A binder for this site on 30S ribosomal protein S1 from Mycoplasmopsis felis has to satisfy two kinds of surface at once. One is a helix lined with aromatic and aliphatic side chains, and the other is a patch of strands and loops where charged and polar groups sit among hydrophobic ones.

The target sequence is: MNYKKGDVVIAKIKSISQSDIKLITNTQSIFIITKSEITDFVDKKISSMFKLGQVVNFICLKFNKNTNQGFGSYKRNHPNEIQKQKSKNHHKLIETPNGFKNLYNYMMMFIENDNNK

The starting design, a 76-residue minibinder, is: SLSPRELFFTELFRNSKTMNLSQARELRRRLNRLMESITERYRRRGRRLSRRTQRFFADIRSMLNDIVEEKREEEN

In silico complex, binder last:
């Protein structure tokens, strides 16, 4: 199955964490929605919004046909999760001191799992 | 929960939302250098990365190129 940016996707929640949800479509494609694409409201907990097995709709942001995996946005199809904007130049200061470190660690985890059996 | 592959691409996607073109190019350079270093380390030990890991690296390069192109288009 090939999904395109902007498509409305319907899928079943397969896993819920503090930072994201993982969903599976009836075509067996995997979608991941990060918290920033679930809701603009930082004090909402993902676990309080969803249950395992729940069927939801969302917008496809990106899909890789070769891996059968994509990324979606829940809030873009659920306007109540979007915070009203006062100004486009409001602060978005993001300190991600662990961004590259996390990428490095996940890459090493993959390599070790794949090559050290 | 997410596999190491899913964790990596989720983190890369999240980071891409907050970077400009210059930062995206630098991240691509750093990750390419890292992947080359790992490949060379295996080669020096007489080992070759598995087909799955080679595909993983190819997919990383593909997504990095897509991110840089998106940022280039946004600046134009």
């Amino acid at each position: 199955m090939n999904y395109k940016k902007g498509d409305v996707v319907i899928a079943k929640i397969k896993s819920i964490s503090q930072s994201d949800i993982k969903l599976i479509t009836n075509t067996q494609s995997i979608f991941i929605i990060t918290k920033s694409e679930i809701t603009d409201f930082v004090d909402k907990k993902i676990s309080s919004m969803f249950k395992l097995g729940q069927v939801v709709n969302f917008i496809c942001l990106k899909f890789n046909k070769n891996t059968n995996q994509g990324f979606g946005s829940y809030k873009r199809n659920h306007p109540n999760e979007i915070q009203k904007q006062k100004s486009k130049n409001h602060h978005k200061l993001i300190e991600t001191p662990n961004g590259f470190k996390n990428l490095y660690n996940y890459m090493m985890m993959f390599i070790e799992n794949d090559n050290n059996k | 929960s997410l596999s190491p592959r899913e964790l990596f691409f989720t983190e890369l996607f999240r980071n891409s939302k907050t970077m400009n073109l210059s930062q995206a190019r630098e991240l691509r350079r750093r990750l390419n250098r890292l992947m080359e270093s790992i490949t060379e380390r295996y080669r020096r030990r007489g080992r070759r990365l598995s087909r799955r890991t080679q595909r993983f690296f190819a997919d990383i390069r593909s997504m990095l190129n897509d991110i840089v192109e998106e940022k280039r288009e946004e600046e134009n």

Every structure and every effect on binding described here is computed rather than measured.

Helices 1 and 2 of the binder cover the target helix from F100 to I111. Helix 3 meets that helix around M107, F110 and D114, then runs past target T67 and K62, while helix 1 also reaches the strands at K22, I32 and F71. Each mutant is made from the working design, meaning the best one so far.

The K17->Q, E40->R mutant, set against the starting design, is predicted to be an equivalent binder. In helix 1, K17 hydrogen bonds to target S36 and pairs with E37, whereas the neutral glutamine only grazes target E37 and L61. Position 40, in helix 2, has no lasting contact with either side chain, and binder T10 gains one with target F71. The lysine's polar contacts seem dispensable, perhaps because water competes well for them. Neither mutation is kept.

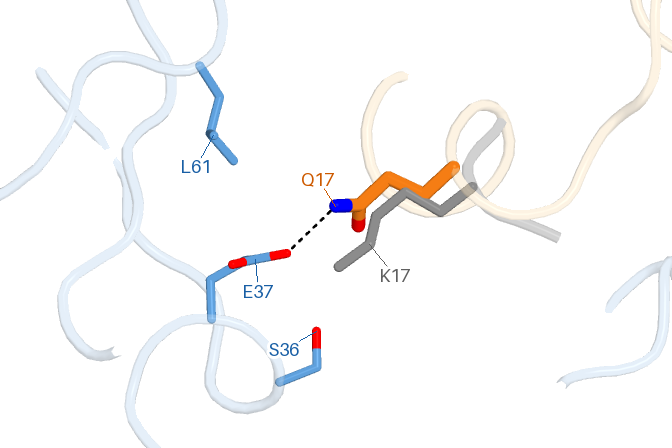
K17->Q is shown with the old side chain in gray, the new one in orange, and target S36, E37 and L61 in blue. These views use one predicted model apiece and draw its polar contacts as dashes; the description keeps to bonds found in a majority of the models.

With E11->P and F56->R, the binder is expected to hold the target far less firmly. E11 in helix 1 hydrogen bonds to target N102 and lies against L103 and Y106, while F56 in helix 3 covers target M107 and F110. The mutant cannot be placed reliably and is dropped. Proline may disrupt the helix, and arginine brings charge to a greasy surface, so either could be responsible.

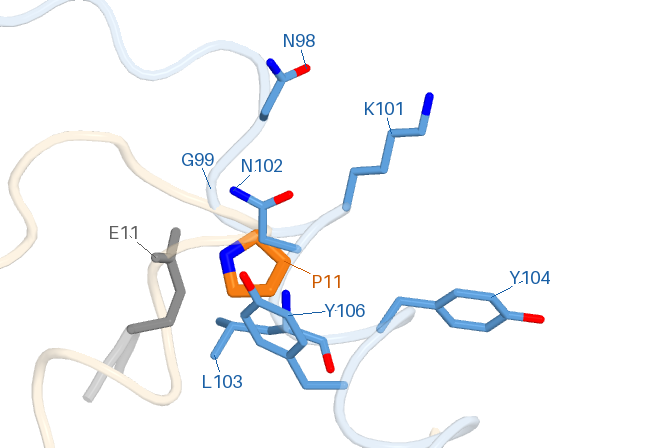
E11->P is shown near target N102, L103 and Y106, with the mutant laid onto the earlier design's pose.

If R52->E is made, binding is likely to be comparable. R52 in helix 3 forms a salt bridge with target D114, so glutamate puts like charges together. Binder Y42 also loses target I111. The contacts do not explain the tolerance, though solvent may screen the repulsion. R52 stays.

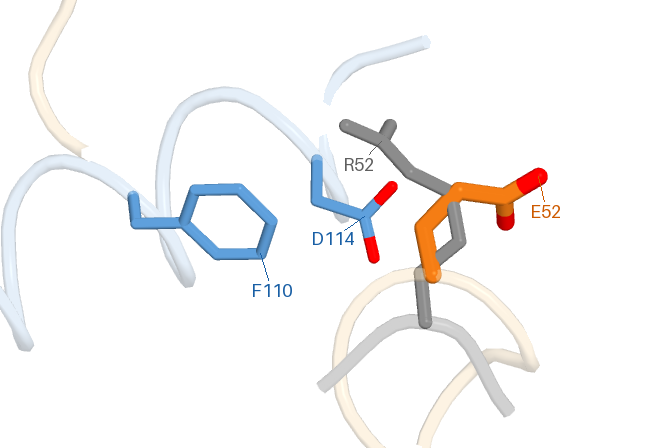
R52->E is shown beside target F110 and D114.

The R5->K, F8->R mutant is modelled as a far weaker binder than the working design. Both positions are in helix 1, where R5 rests on target T67 and F110, and F8 sits among target L103, Y106 and M107. No trustworthy pose emerges, and the pair is discarded. I suspect the cost of burying a charge in place of the ring, but the two mutations are not separated.

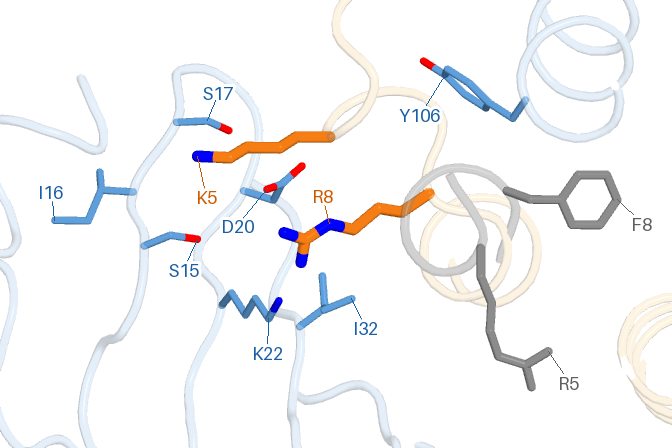
F8->R and R5->K are laid onto the earlier design's pose, with target D20, K22, I32 and Y106 among the residues drawn.

With L7->D and L31->V, the binder is predicted to hold the target less firmly. In helix 1, D7 still touches target Y106 and now pairs with K22, while binder E6 loses its bridge to that lysine and its contact with target I32. Binder T10 picks up I32, and binder F13 leaves target L61. In helix 2, the smaller V31 still reaches target F100. Both mutations remove hydrophobic bulk, which may explain the loss, and neither is retained.

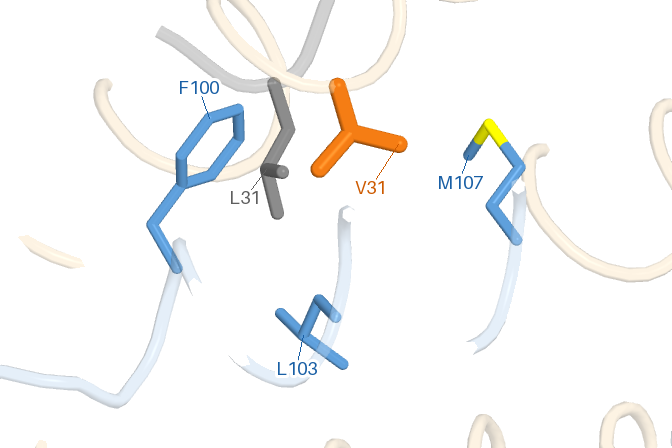
L31->V is shown with target F100, L103 and M107.

If L2->I is made, binding is likely to stay about the same. L2, in the binder's N-terminal loop, leans on target I32, but the isoleucine finds no stable partner. Binder R5 loses target T67, and binder E6 loses both target I32 and its salt bridge to K22. This edge of the interface appears able to loosen at little cost. The leucine remains.

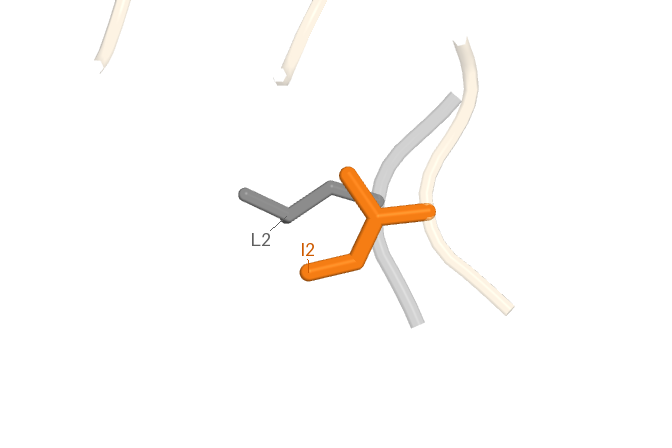
L2->I is shown with the old binder laid onto the new pose and no target residue near enough to draw.

The L27->M mutant, compared with the working design, is computed to be an equivalent binder. L27 in helix 2 spans target F100 and L103, and methionine keeps only L103. Binder L31 now reaches L103 too, while binder Y42 loses target I111. The hydrophobic packing seems simply to redistribute, and the mutation is not adopted.

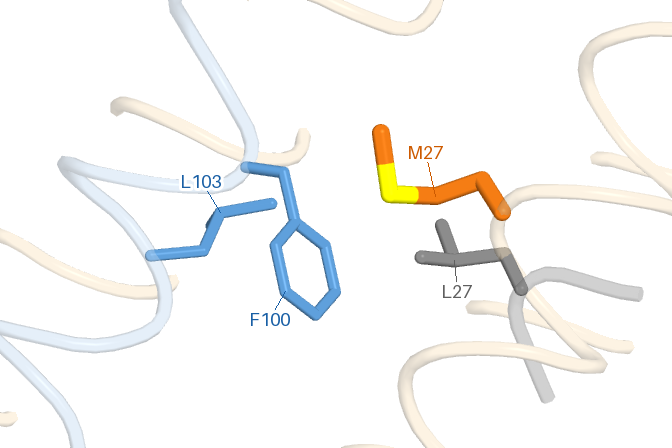
L27->M is shown against target F100 and L103.

With M63->F, the binder is expected to hold the target just as firmly. M63 in helix 3 lies along target K62, and the phenyl ring keeps that contact while extending to target F71. Reaching this aromatic neighbour is apparently not enough by itself, so the starting design still stands.

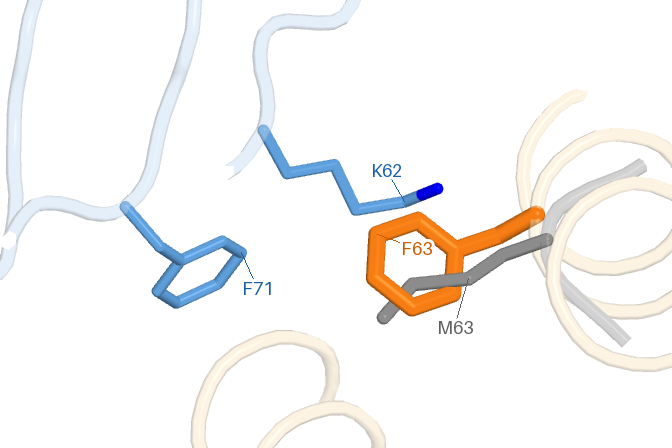
M63->F is shown with target K62 and F71.

If F13->Y and M63->W are made, binding is likely to be better. In helix 1, Y13 keeps target F71 and trades L61 for K62. Where methionine touches only target K62, W63 spreads across K62, N64, T67, Q69 and F71 and hydrogen bonds to T67. An indole, with its broad face and NH donor, plausibly suits this half-polar patch, though the tyrosine may share the credit.

Around them, binder S62 gains a hydrogen bond to target N64, and binder T10 and N15 reach target F71 and G99, respectively. Binder R5, K17 and Y42 lose their respective contacts with target T67, S36 and I111. This double mutant becomes the working design.

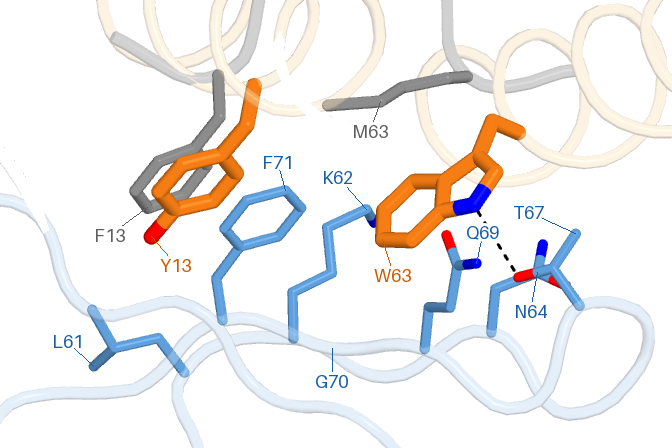
M63->W and F13->Y are shown with target residues including K62, N64, T67, Q69 and F71.

The R30->L mutant, set against the working design, is predicted to be a weaker binder. R30 in helix 2 lies against target F100, which the shorter leucine scarcely reaches, and binder L2 loses target K22. Arginine's long chain and flat cationic head may fit an aromatic ring better than a branched hydrocarbon does. R30 is retained.

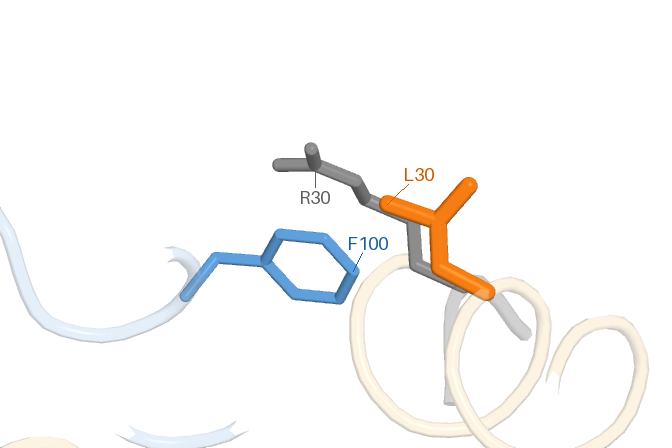
R30->L is shown beside target F100.

With L49->F, the modelled binder holds the target about as firmly. L49, in the loop between helices 2 and 3, only brushes target N115, and phenylalanine makes no persistent contact, so the larger ring seems to have nothing to cover. Binder I38 and Y42 gain target M108 and I111, respectively, while binder L27 loses target L103. The working design is unchanged.

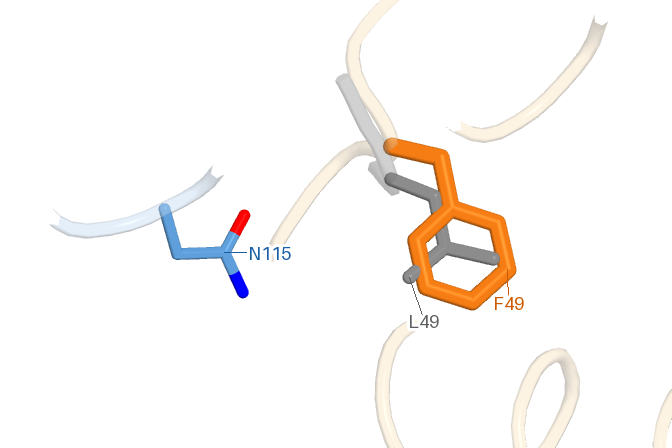
L49->F is shown near target N115.

If D66->Q is made, binding is likely to improve. D66 in helix 3 hydrogen bonds to target N64. Glutamine preserves that bond, settles against N64 and adds a hydrogen bond to the backbone of target F63. It is longer than aspartate and can donate as well as accept, which probably lets it engage the strand's backbone. Q66 is carried forward.

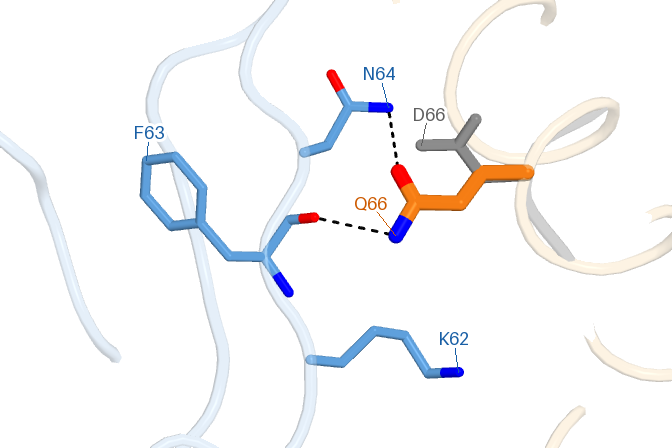
D66->Q is shown with target K62, F63 and N64.

The Q66->E mutant is computed to be a far weaker binder than the working design. Glutamate loses the hydrogen bonds to target F63 and N64 and only skims K62 and N64. Binder W63 also loses target F63, and a new hydrogen bond from binder N15 to target T96 does not compensate. Since glutamate matches glutamine in length and both acids do worse here, the neutral, donating amide appears to be what matters. Q66 stays.

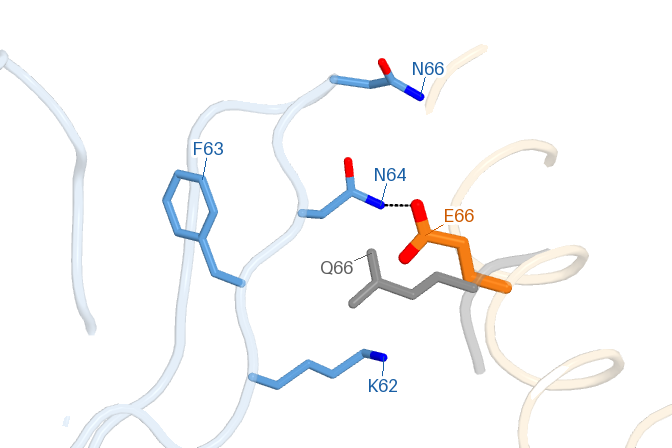
Q66->E is shown with target K62, F63, N64 and N66.

With E70->L, the binder is predicted to hold the target much less firmly. E70 in helix 3 forms a salt bridge with target K62, which leucine cannot do. The pose shifts, with L70 landing on target V55, binder L2 leaving target D20 and I32, and binder E6 no longer lying against target K22. The charge pair may help set the register of the whole binder, and E70 is kept.

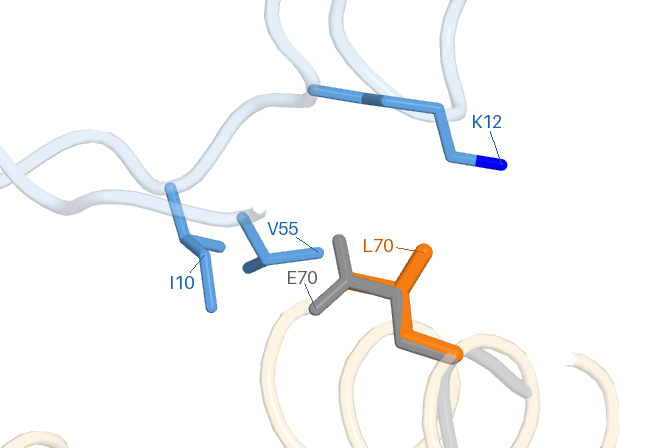
E70->L is shown near target I10, K12 and V55, with the old binder laid onto the new pose.

If E6->D is made, binding is likely to be stronger. This helix 1 residue contacts target K22 and I32 and bridges to the lysine in either form. Binder R5 gains a hydrogen bond to target Q69, while binder L2 loses target I32 and binder K17 loses its bridge to target E37. The shorter acid may seat the helix more favorably, but the contacts give no clear reason. D6 joins the working design.

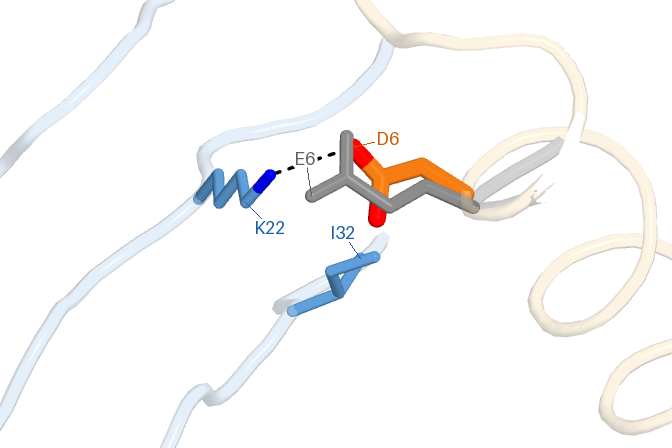
E6->D is shown with target K22 and I32.

The F8->P mutant, set against the working design, is expected to be a far weaker binder. Proline still touches target Y106 and M107 but misses L103. Nearby, binder P4 comes away from target M109 and F110, and binder R5 loses its bond to target Q69, suggesting that helix 1 is distorted as well as stripped of a ring. Binder L31 reaches target L103 and binder R47 bonds to the backbone of target N115, without making up the loss. F8 remains.

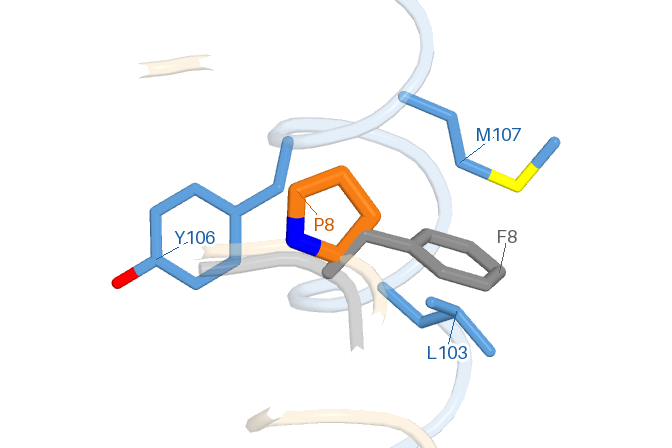
F8->P is shown among target L103, Y106 and M107.

With R30->L, the current design is modelled to hold the target less firmly. This time the helix 2 leucine does rest on target F100, as arginine does, so lost contact cannot be the whole explanation. Both results would fit a contribution from the guanidinium group, perhaps a cation-pi interaction. The arginine is kept.

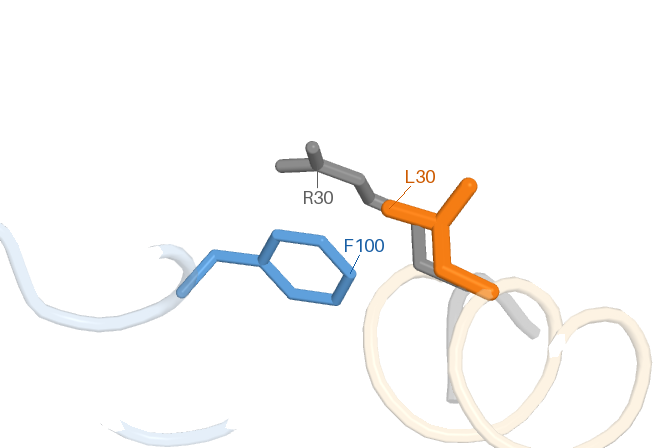
R30->L is shown against target F100.

If L31->F is made, binding is likely to be comparable. L31 in helix 2 touches target F100, and phenylalanine extends this to L103 and M107. However, binder R5 loses its hydrogen bond to target Q69 and binder N15 leaves target G99. The extra packing may be offset by these losses along helix 1, and the mutation is not taken up.

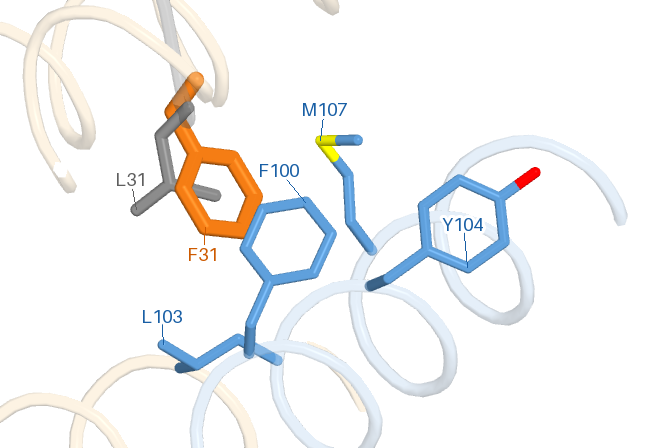
L31->F is shown with target F100, L103, Y104 and M107.

The best design overall carries E6->D, F13->Y, M63->W and D66->Q. It is predicted to bind far better than the starting design, with a confidently modelled interface.

Its sequence is: SLSPRDLFFTELYRNSKTMNLSQARELRRRLNRLMESITERYRRRGRRLSRRTQRFFADIRSWLNQIVEEKREEEN

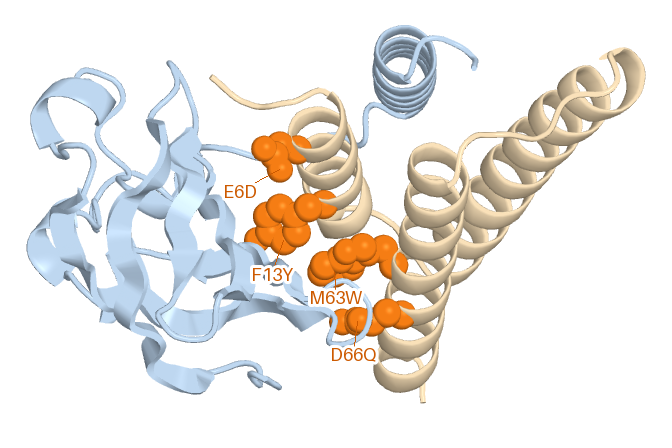
The whole final complex is shown with the target in pale blue, the binder in pale orange, and the side chains that differ from the start as orange spheres.

Against the target helix, the predictions favor a continuous hydrophobic face. Binder F8 sits among target L103, Y106 and M107, accompanied by binder L7, L12, L27, L31, L34, F56 and F57. Methionine at binder position 27 or phenylalanine at 31 is tolerated without gain, and at 30 arginine is preferred to leucine beside target F100.

Against the strands and loops, they favor closely matched polar chemistry. That means tryptophan at binder position 63 together with tyrosine at 13 around target K62 and F71, a neutral amide at 66 for target F63 and N64, an acid at 70 for target K62, and the shorter acid at 6 for target K22. Salt bridges are not all equal, since those from binder K17 and R52 can go with little predicted effect. The predictions argue against an acid at binder position 66, leucine at 70 and proline within helix 1. Charge at binder positions 7, 8 or 56 also looks best avoided, although that evidence comes only from double mutants.